Side-chain changes in a nanobody modelled against a BlaI/MecI/CopY family regulator

The target was a BlaI/MecI/CopY family transcriptional regulator from Lewinellaceae, or possibly one domain of it.

Target sequence: MQKLAPREEEIMLILWRLEKAFVKEIVEEFPEPKPHYNSISTMVRILEDKGFVGHRAFGRTHQYYPIITQDAYTNLEVEDVVGKYFDSSFSKMISHFAKKEKVSSGELEEILRMIKKREEK

Starting nanobody, numbered sequentially along the chain: EVQLQASGGGLVQAGGSLRLSCAASRSISSFFLMGWYRQAPGKQRELVASIVKDGSTYYPDSVKGRFAISRDNAENTVYLQMNSLKPEDTAVYYCNTRPNAGAEFWGQGTQVTVSS

All structures and binding effects described here, however plausible, were computed and not measured.

The first variant, Y58T+E104D, was predicted to impair binding severely. In the starting nanobody, Y58 of CDR2 hydrogen-bonded to target Y65 and lay against Y65 and I67, whereas E104 of CDR3 had no stable partner. The variant could not be placed reliably on the target. Threonine may have been too short to replace the ring, although the two changes were not separated.

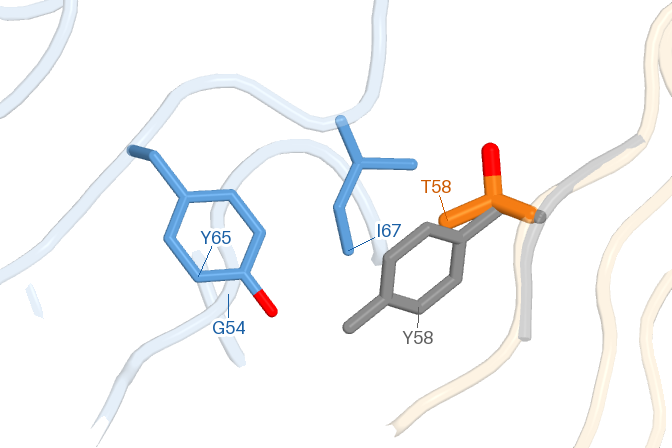
Y58T superposed on the parent pose near target G54, Y65 and I67, with the old side chain gray, the new one orange and target residues blue, as in all close-ups. These views use one predicted model apiece and draw its polar contacts as dashes; the text follows the consensus of the predictions, so the two can differ.

With F32Y+A101T, predicted binding was greatly reduced. F32 of CDR1 had occupied a hydrophobic patch formed by target F52, I68, A72 and L76, and A101 of CDR3 had rested against target K3. No dependable binding mode remained. Each change added a hydroxyl group, which is costly to bury without a partner.

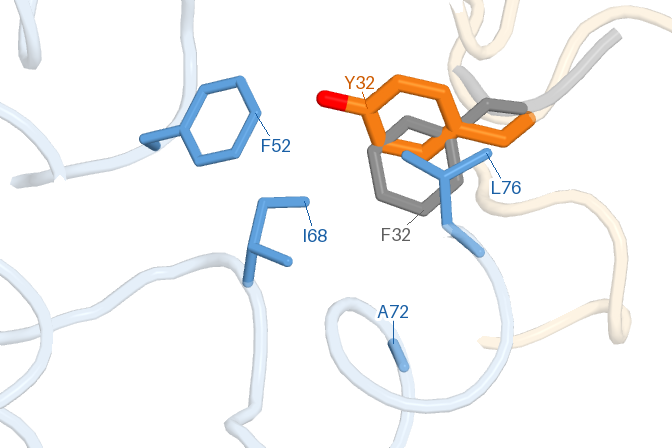
F32Y superposed on the parent pose beside target F52, I68, A72 and L76.

R98D had a strongly negative predicted effect. The CDR3 arginine had lain against target K50 and hydrogen-bonded to its backbone, and without it the model found no convincing complex. Aspartate is short and cannot donate such a bond, and its charge may have been unfavorable near target D49.

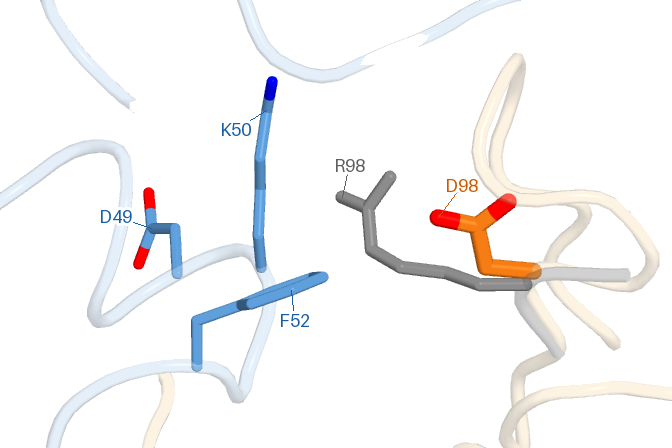
R98D superposed on the parent pose near target D49, K50 and F52.

R98W+A101F was predicted to be highly deleterious. Aromatic rings replaced the binder residues that had met target K50 and K3, and the nanobody's position became uncertain. Crowding or the loss of the positive charge could have been responsible.

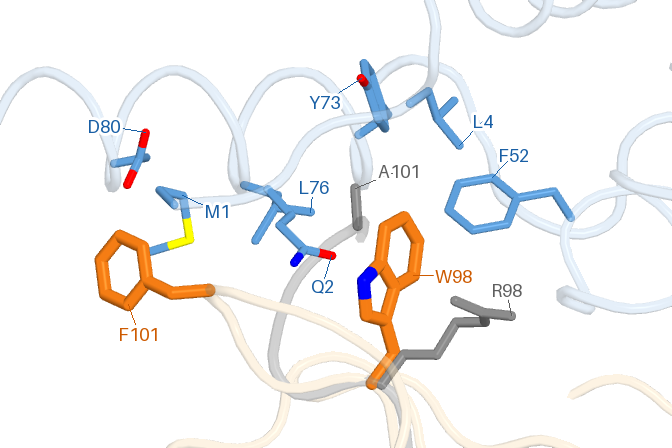
R98W+A101F superposed on the parent pose near target M1, Q2, F52, L76 and D80.

G102L, in CDR3, was predicted to diminish binding. The glycine had formed a main-chain hydrogen bond with target Q2, whereas leucine lay against M1, Q2 and K3 without that bond. Binder A101 moved from target K3 to L76, and binder Y58 gained contact with G54 but lost its hydrogen bond to Y65. The added nonpolar contact apparently did not compensate for the lost polar interactions.

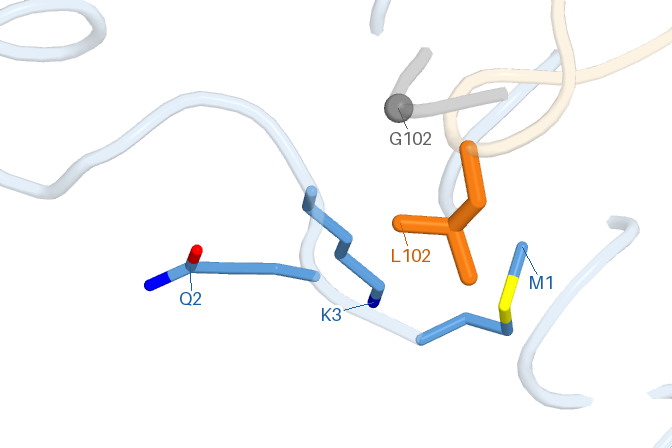
G102L with target M1, Q2 and K3.

Y58W was predicted to improve binding. Like tyrosine, tryptophan hydrogen-bonded to target Y65 and rested on I67, although its packing against Y65 was less evident. The contacts alone did not explain the gain, but the indole may have covered this surface better while still offering a hydrogen-bond donor. This variant became the parent, the design on which subsequent changes were made and against which they were judged.

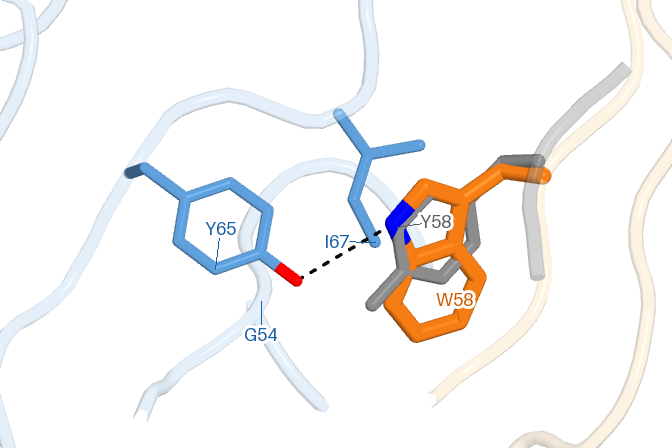
Y58W with target G54, Y65 and I67.

Predicted binding was reduced by G102E. In this parent the glycine only grazed target Q2 and K3, and glutamate made similarly faint contact with M1 and Q2. Elsewhere, binder F32 lost contact with target F52, binder A101 with L4, and binder R98 no longer bonded to the K50 backbone. The acid thus seemed to unsettle its neighbors while adding no useful interaction.

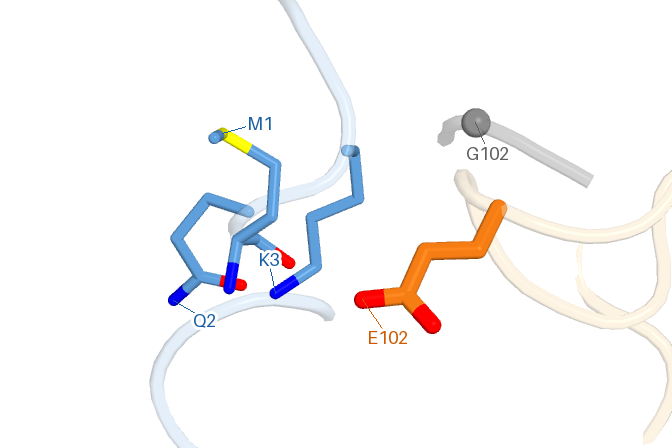
G102E with target M1, Q2 and K3.

For V52D the predicted effect was strongly negative. This CDR2 valine had only brushed target I68 and A72, yet its replacement left no credible complex. A carboxylate at the edge of the hydrophobic patch would probably have lost hydration without finding a partner.

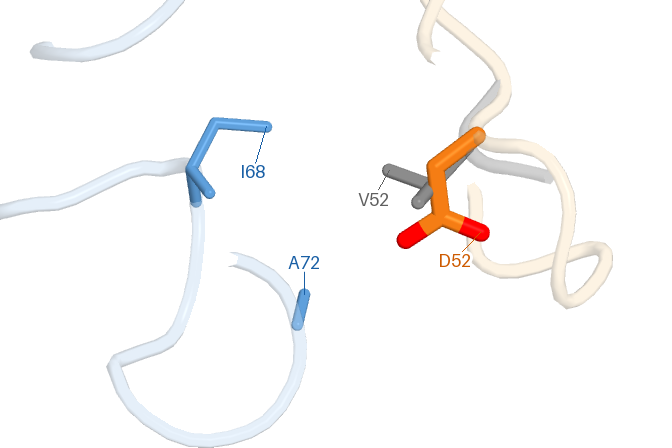
V52D superposed on the parent pose beside target I68 and A72.

F32V+K53R was predicted to diminish binding sharply. F32 had covered the hydrophobic patch and K53 of CDR2 had formed a salt bridge with target E79, but the variant adopted no well-defined pose. Because arginine kept the charge, the shrinking of residue 32 was the likelier cause, though this was not tested separately.

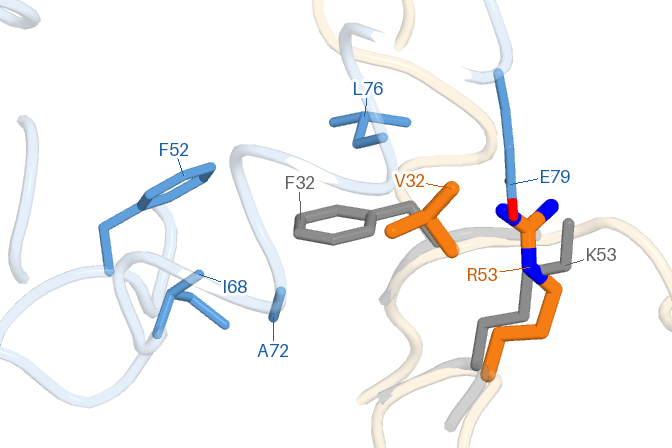
F32V+K53R superposed on the parent pose near target F52, I68, A72, L76 and E79.

N100H, in CDR3, was predicted to be deleterious. Asparagine and histidine both lay against target Q2, and no other contact changed, so the contacts offered no explanation for the loss.

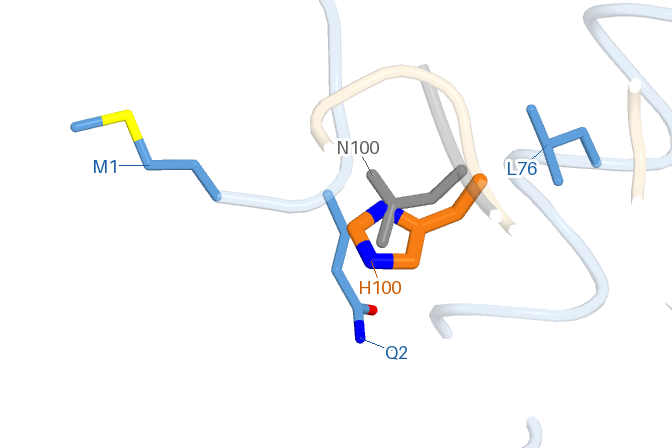
N100H with target M1, Q2 and L76.

R98K+G102R was predicted to boost binding. Lysine 98 gave up the hydrogen bond to the target K50 backbone but lay against both K50 and M1. Where glycine had made only faint contact, R102 formed a main-chain hydrogen bond with target M1, rested along K3 and made a salt bridge with D80. Binder A101 shifted from target K3 and L4 to L76 and D80, binder E104 reached M1, and binder F32 lost contact with F52. Pairing with D80, which neither leucine nor glutamate could do, was a plausible source of the gain, although neither change was isolated. Both were carried forward with Y58W in the new parent.

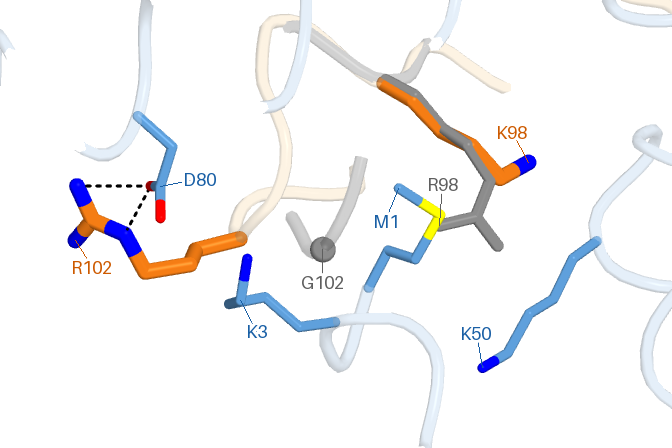
R98K+G102R with target M1, K3, K50 and D80, the earlier binder superposed on the variant's pose.

When F32Y was made alone, predicted binding was greatly reduced. The parent's phenylalanine sat on target I68, A72 and L76, whereas the tyrosine variant had no reliable placement. A single added hydroxyl was therefore sufficient, suggesting that the patch had neither room nor a partner for it.

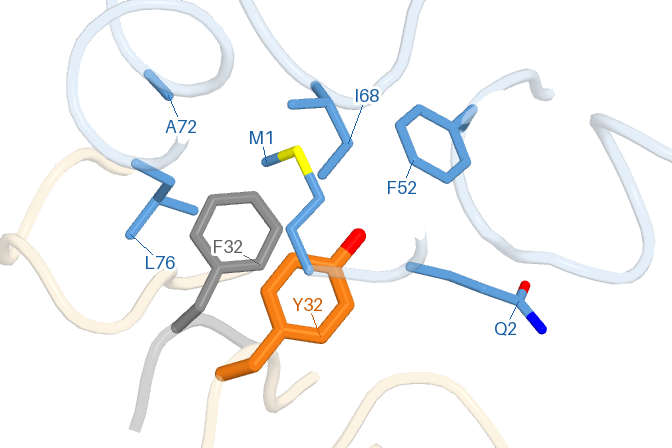
F32Y with target F52, I68, A72 and L76.

K98L was predicted to impair binding severely. Lysine had lain against target M1 and K50, and with leucine the complex was no longer well defined. Nonpolar contact evidently did not suffice. Together with R98D, this suggested a need for a long, positively charged side chain.

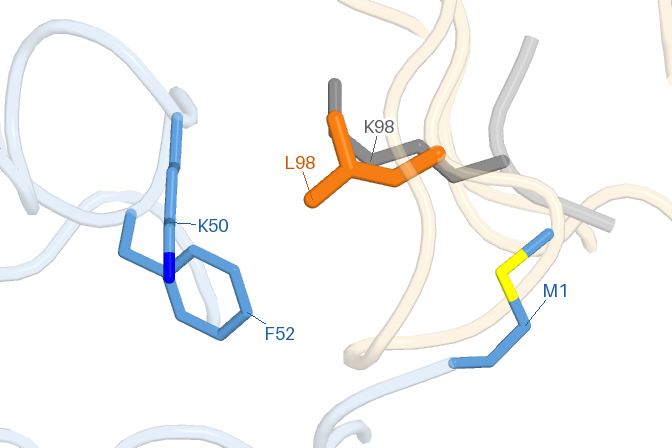
K98L with target M1, K50 and F52.

The predicted effect of W58F+A101F was strongly negative. In the parent, W58 hydrogen-bonded to target Y65 and lay against Y65 and I67, while A101 fitted against L76 and D80. The variant could not be positioned with confidence. It both removed a donor at 58 and added bulk at 101, and either might have been responsible.

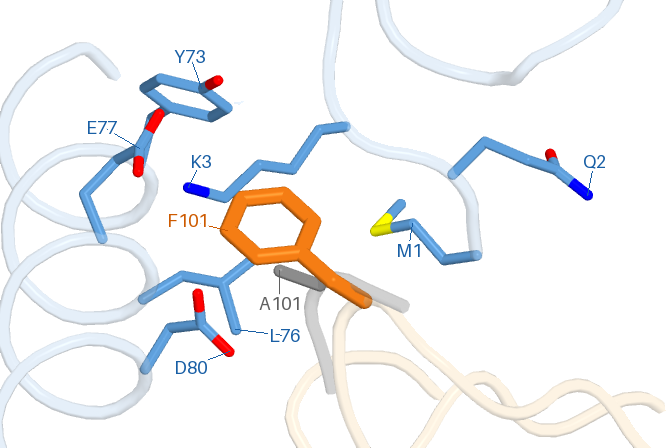
A101F with target K3, Y73, L76, E77 and D80.

F32I was predicted to be highly deleterious. Isoleucine preserved the hydrophobicity of the residue facing target I68, A72 and L76, yet no trustworthy pose emerged. The patch appeared to require the reach and flat shape of the phenyl ring as well.

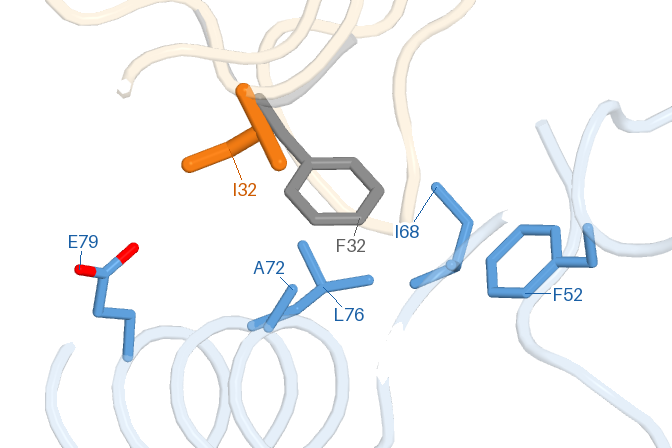
F32I superposed on the parent pose near target F52, I68, A72 and L76.

Predicted binding was markedly reduced by A103G+E104L, both in CDR3. A103 had grazed target M1 and E104 had rested against it, whereas their replacements turned to Q2, the glycine only faintly. Binder K98 lost both M1 and K50. New contacts of binder L33 with target G51, and of binder Y37 with D49 and the E48 backbone, did not compensate. The pattern suggested that CDR3 had slipped from its seat on the target's N-terminus.

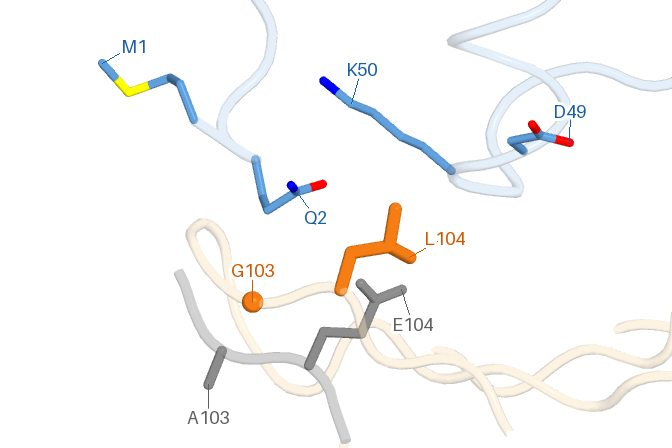
A103G+E104L with target M1, Q2, D49 and K50.

F32N+A101V was predicted to diminish binding greatly, and no clear binding mode was found. It placed a small polar amide where the ring had met target I68, A72 and L76, and a branched side chain where alanine had met L76 and D80. Earlier results made residue 32 a likely cause, leaving the effect of valine unknown.

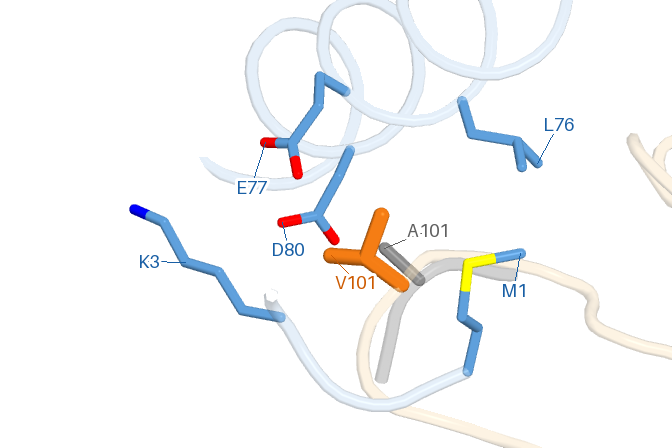
A101V with target K3, L76, E77 and D80.

W58P+K98A had a large negative predicted effect. It removed the side chains that had engaged target Y65 and I67 on one side and M1 and K50 on the other, and the nanobody's placement became unreliable. Proline may also have distorted the strand around residue 58.

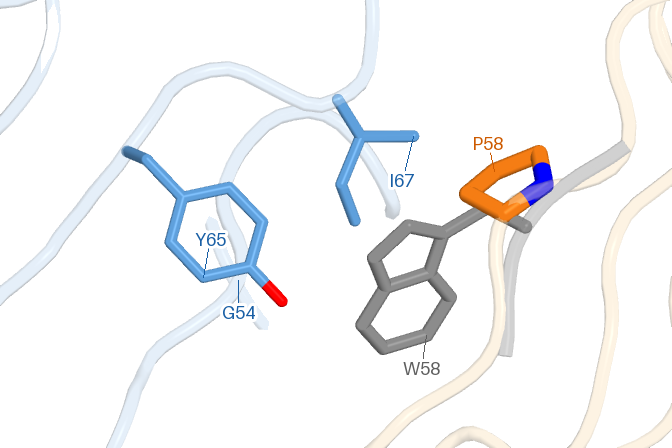
W58P superposed on the parent pose near target G54, Y65 and I67.

K98W+A103S was predicted to impair binding strongly. K98 had lain against target M1 and K50, and A103 had lightly touched M1, but the variant yielded no convincing complex. The result again fitted a need for a flexible cation at 98, although a contribution from serine could not be excluded.

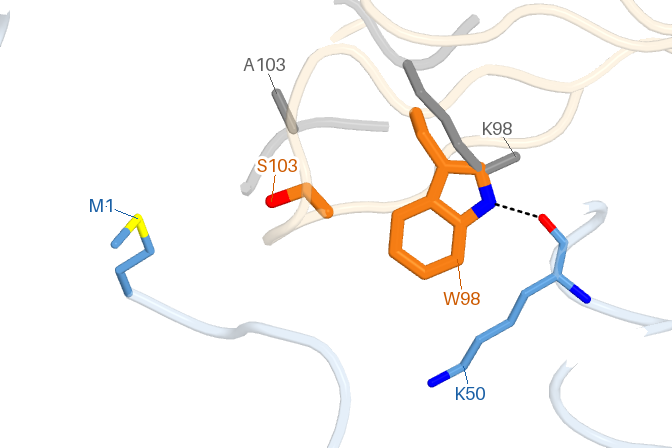
K98W+A103S with target M1 and K50.

The best design overall carried Y58W+R98K+G102R. Its predicted binding was greatly improved over the starting nanobody, and its interface was modelled with confidence.

Final sequence: EVQLQASGGGLVQAGGSLRLSCAASRSISSFFLMGWYRQAPGKQRELVASIVKDGSTWYPDSVKGRFAISRDNAENTVYLQMNSLKPEDTAVYYCNTKPNARAEFWGQGTQVTVSS

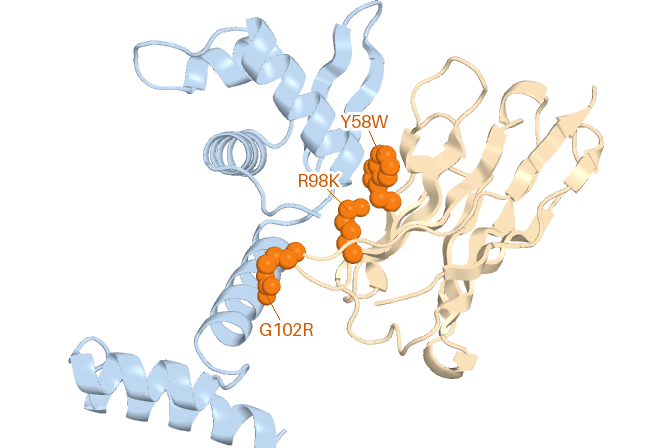
The final complex, with the target in pale blue, the binder in pale orange and the side chains that differ from the start as orange spheres.

Taken together, the predictions favored a hydrophobic center surrounded by polar and charged contacts. Target I68, A72 and L76 were best served by phenylalanine at binder position 32, with L33 on I68 and a nonpolar V52 nearby. Target Y65 and I67 favored an aromatic residue able to hydrogen-bond at 58, preferably tryptophan. In CDR3, the preferred arrangement was a long cation at 98 against target M1 and K50, and arginine at 102 reaching D80, with N100, A101, A103 and E104 retained. The final model also held salt bridges from binder R45, K53 and D61 to target D49, E79 and R56, respectively, and a hydrogen bond from binder Y37 to the D49 backbone, none of which was tested alone.

The predictions argued against tyrosine or isoleucine at 32, an acid at 52, 98 or 102, leucine at 98 or 102, and histidine at 100. Larger residues at 101, and residues other than tyrosine or tryptophan at 58, were also associated with reduced predicted binding, but only in combination with other changes, so those preferences remained less certain.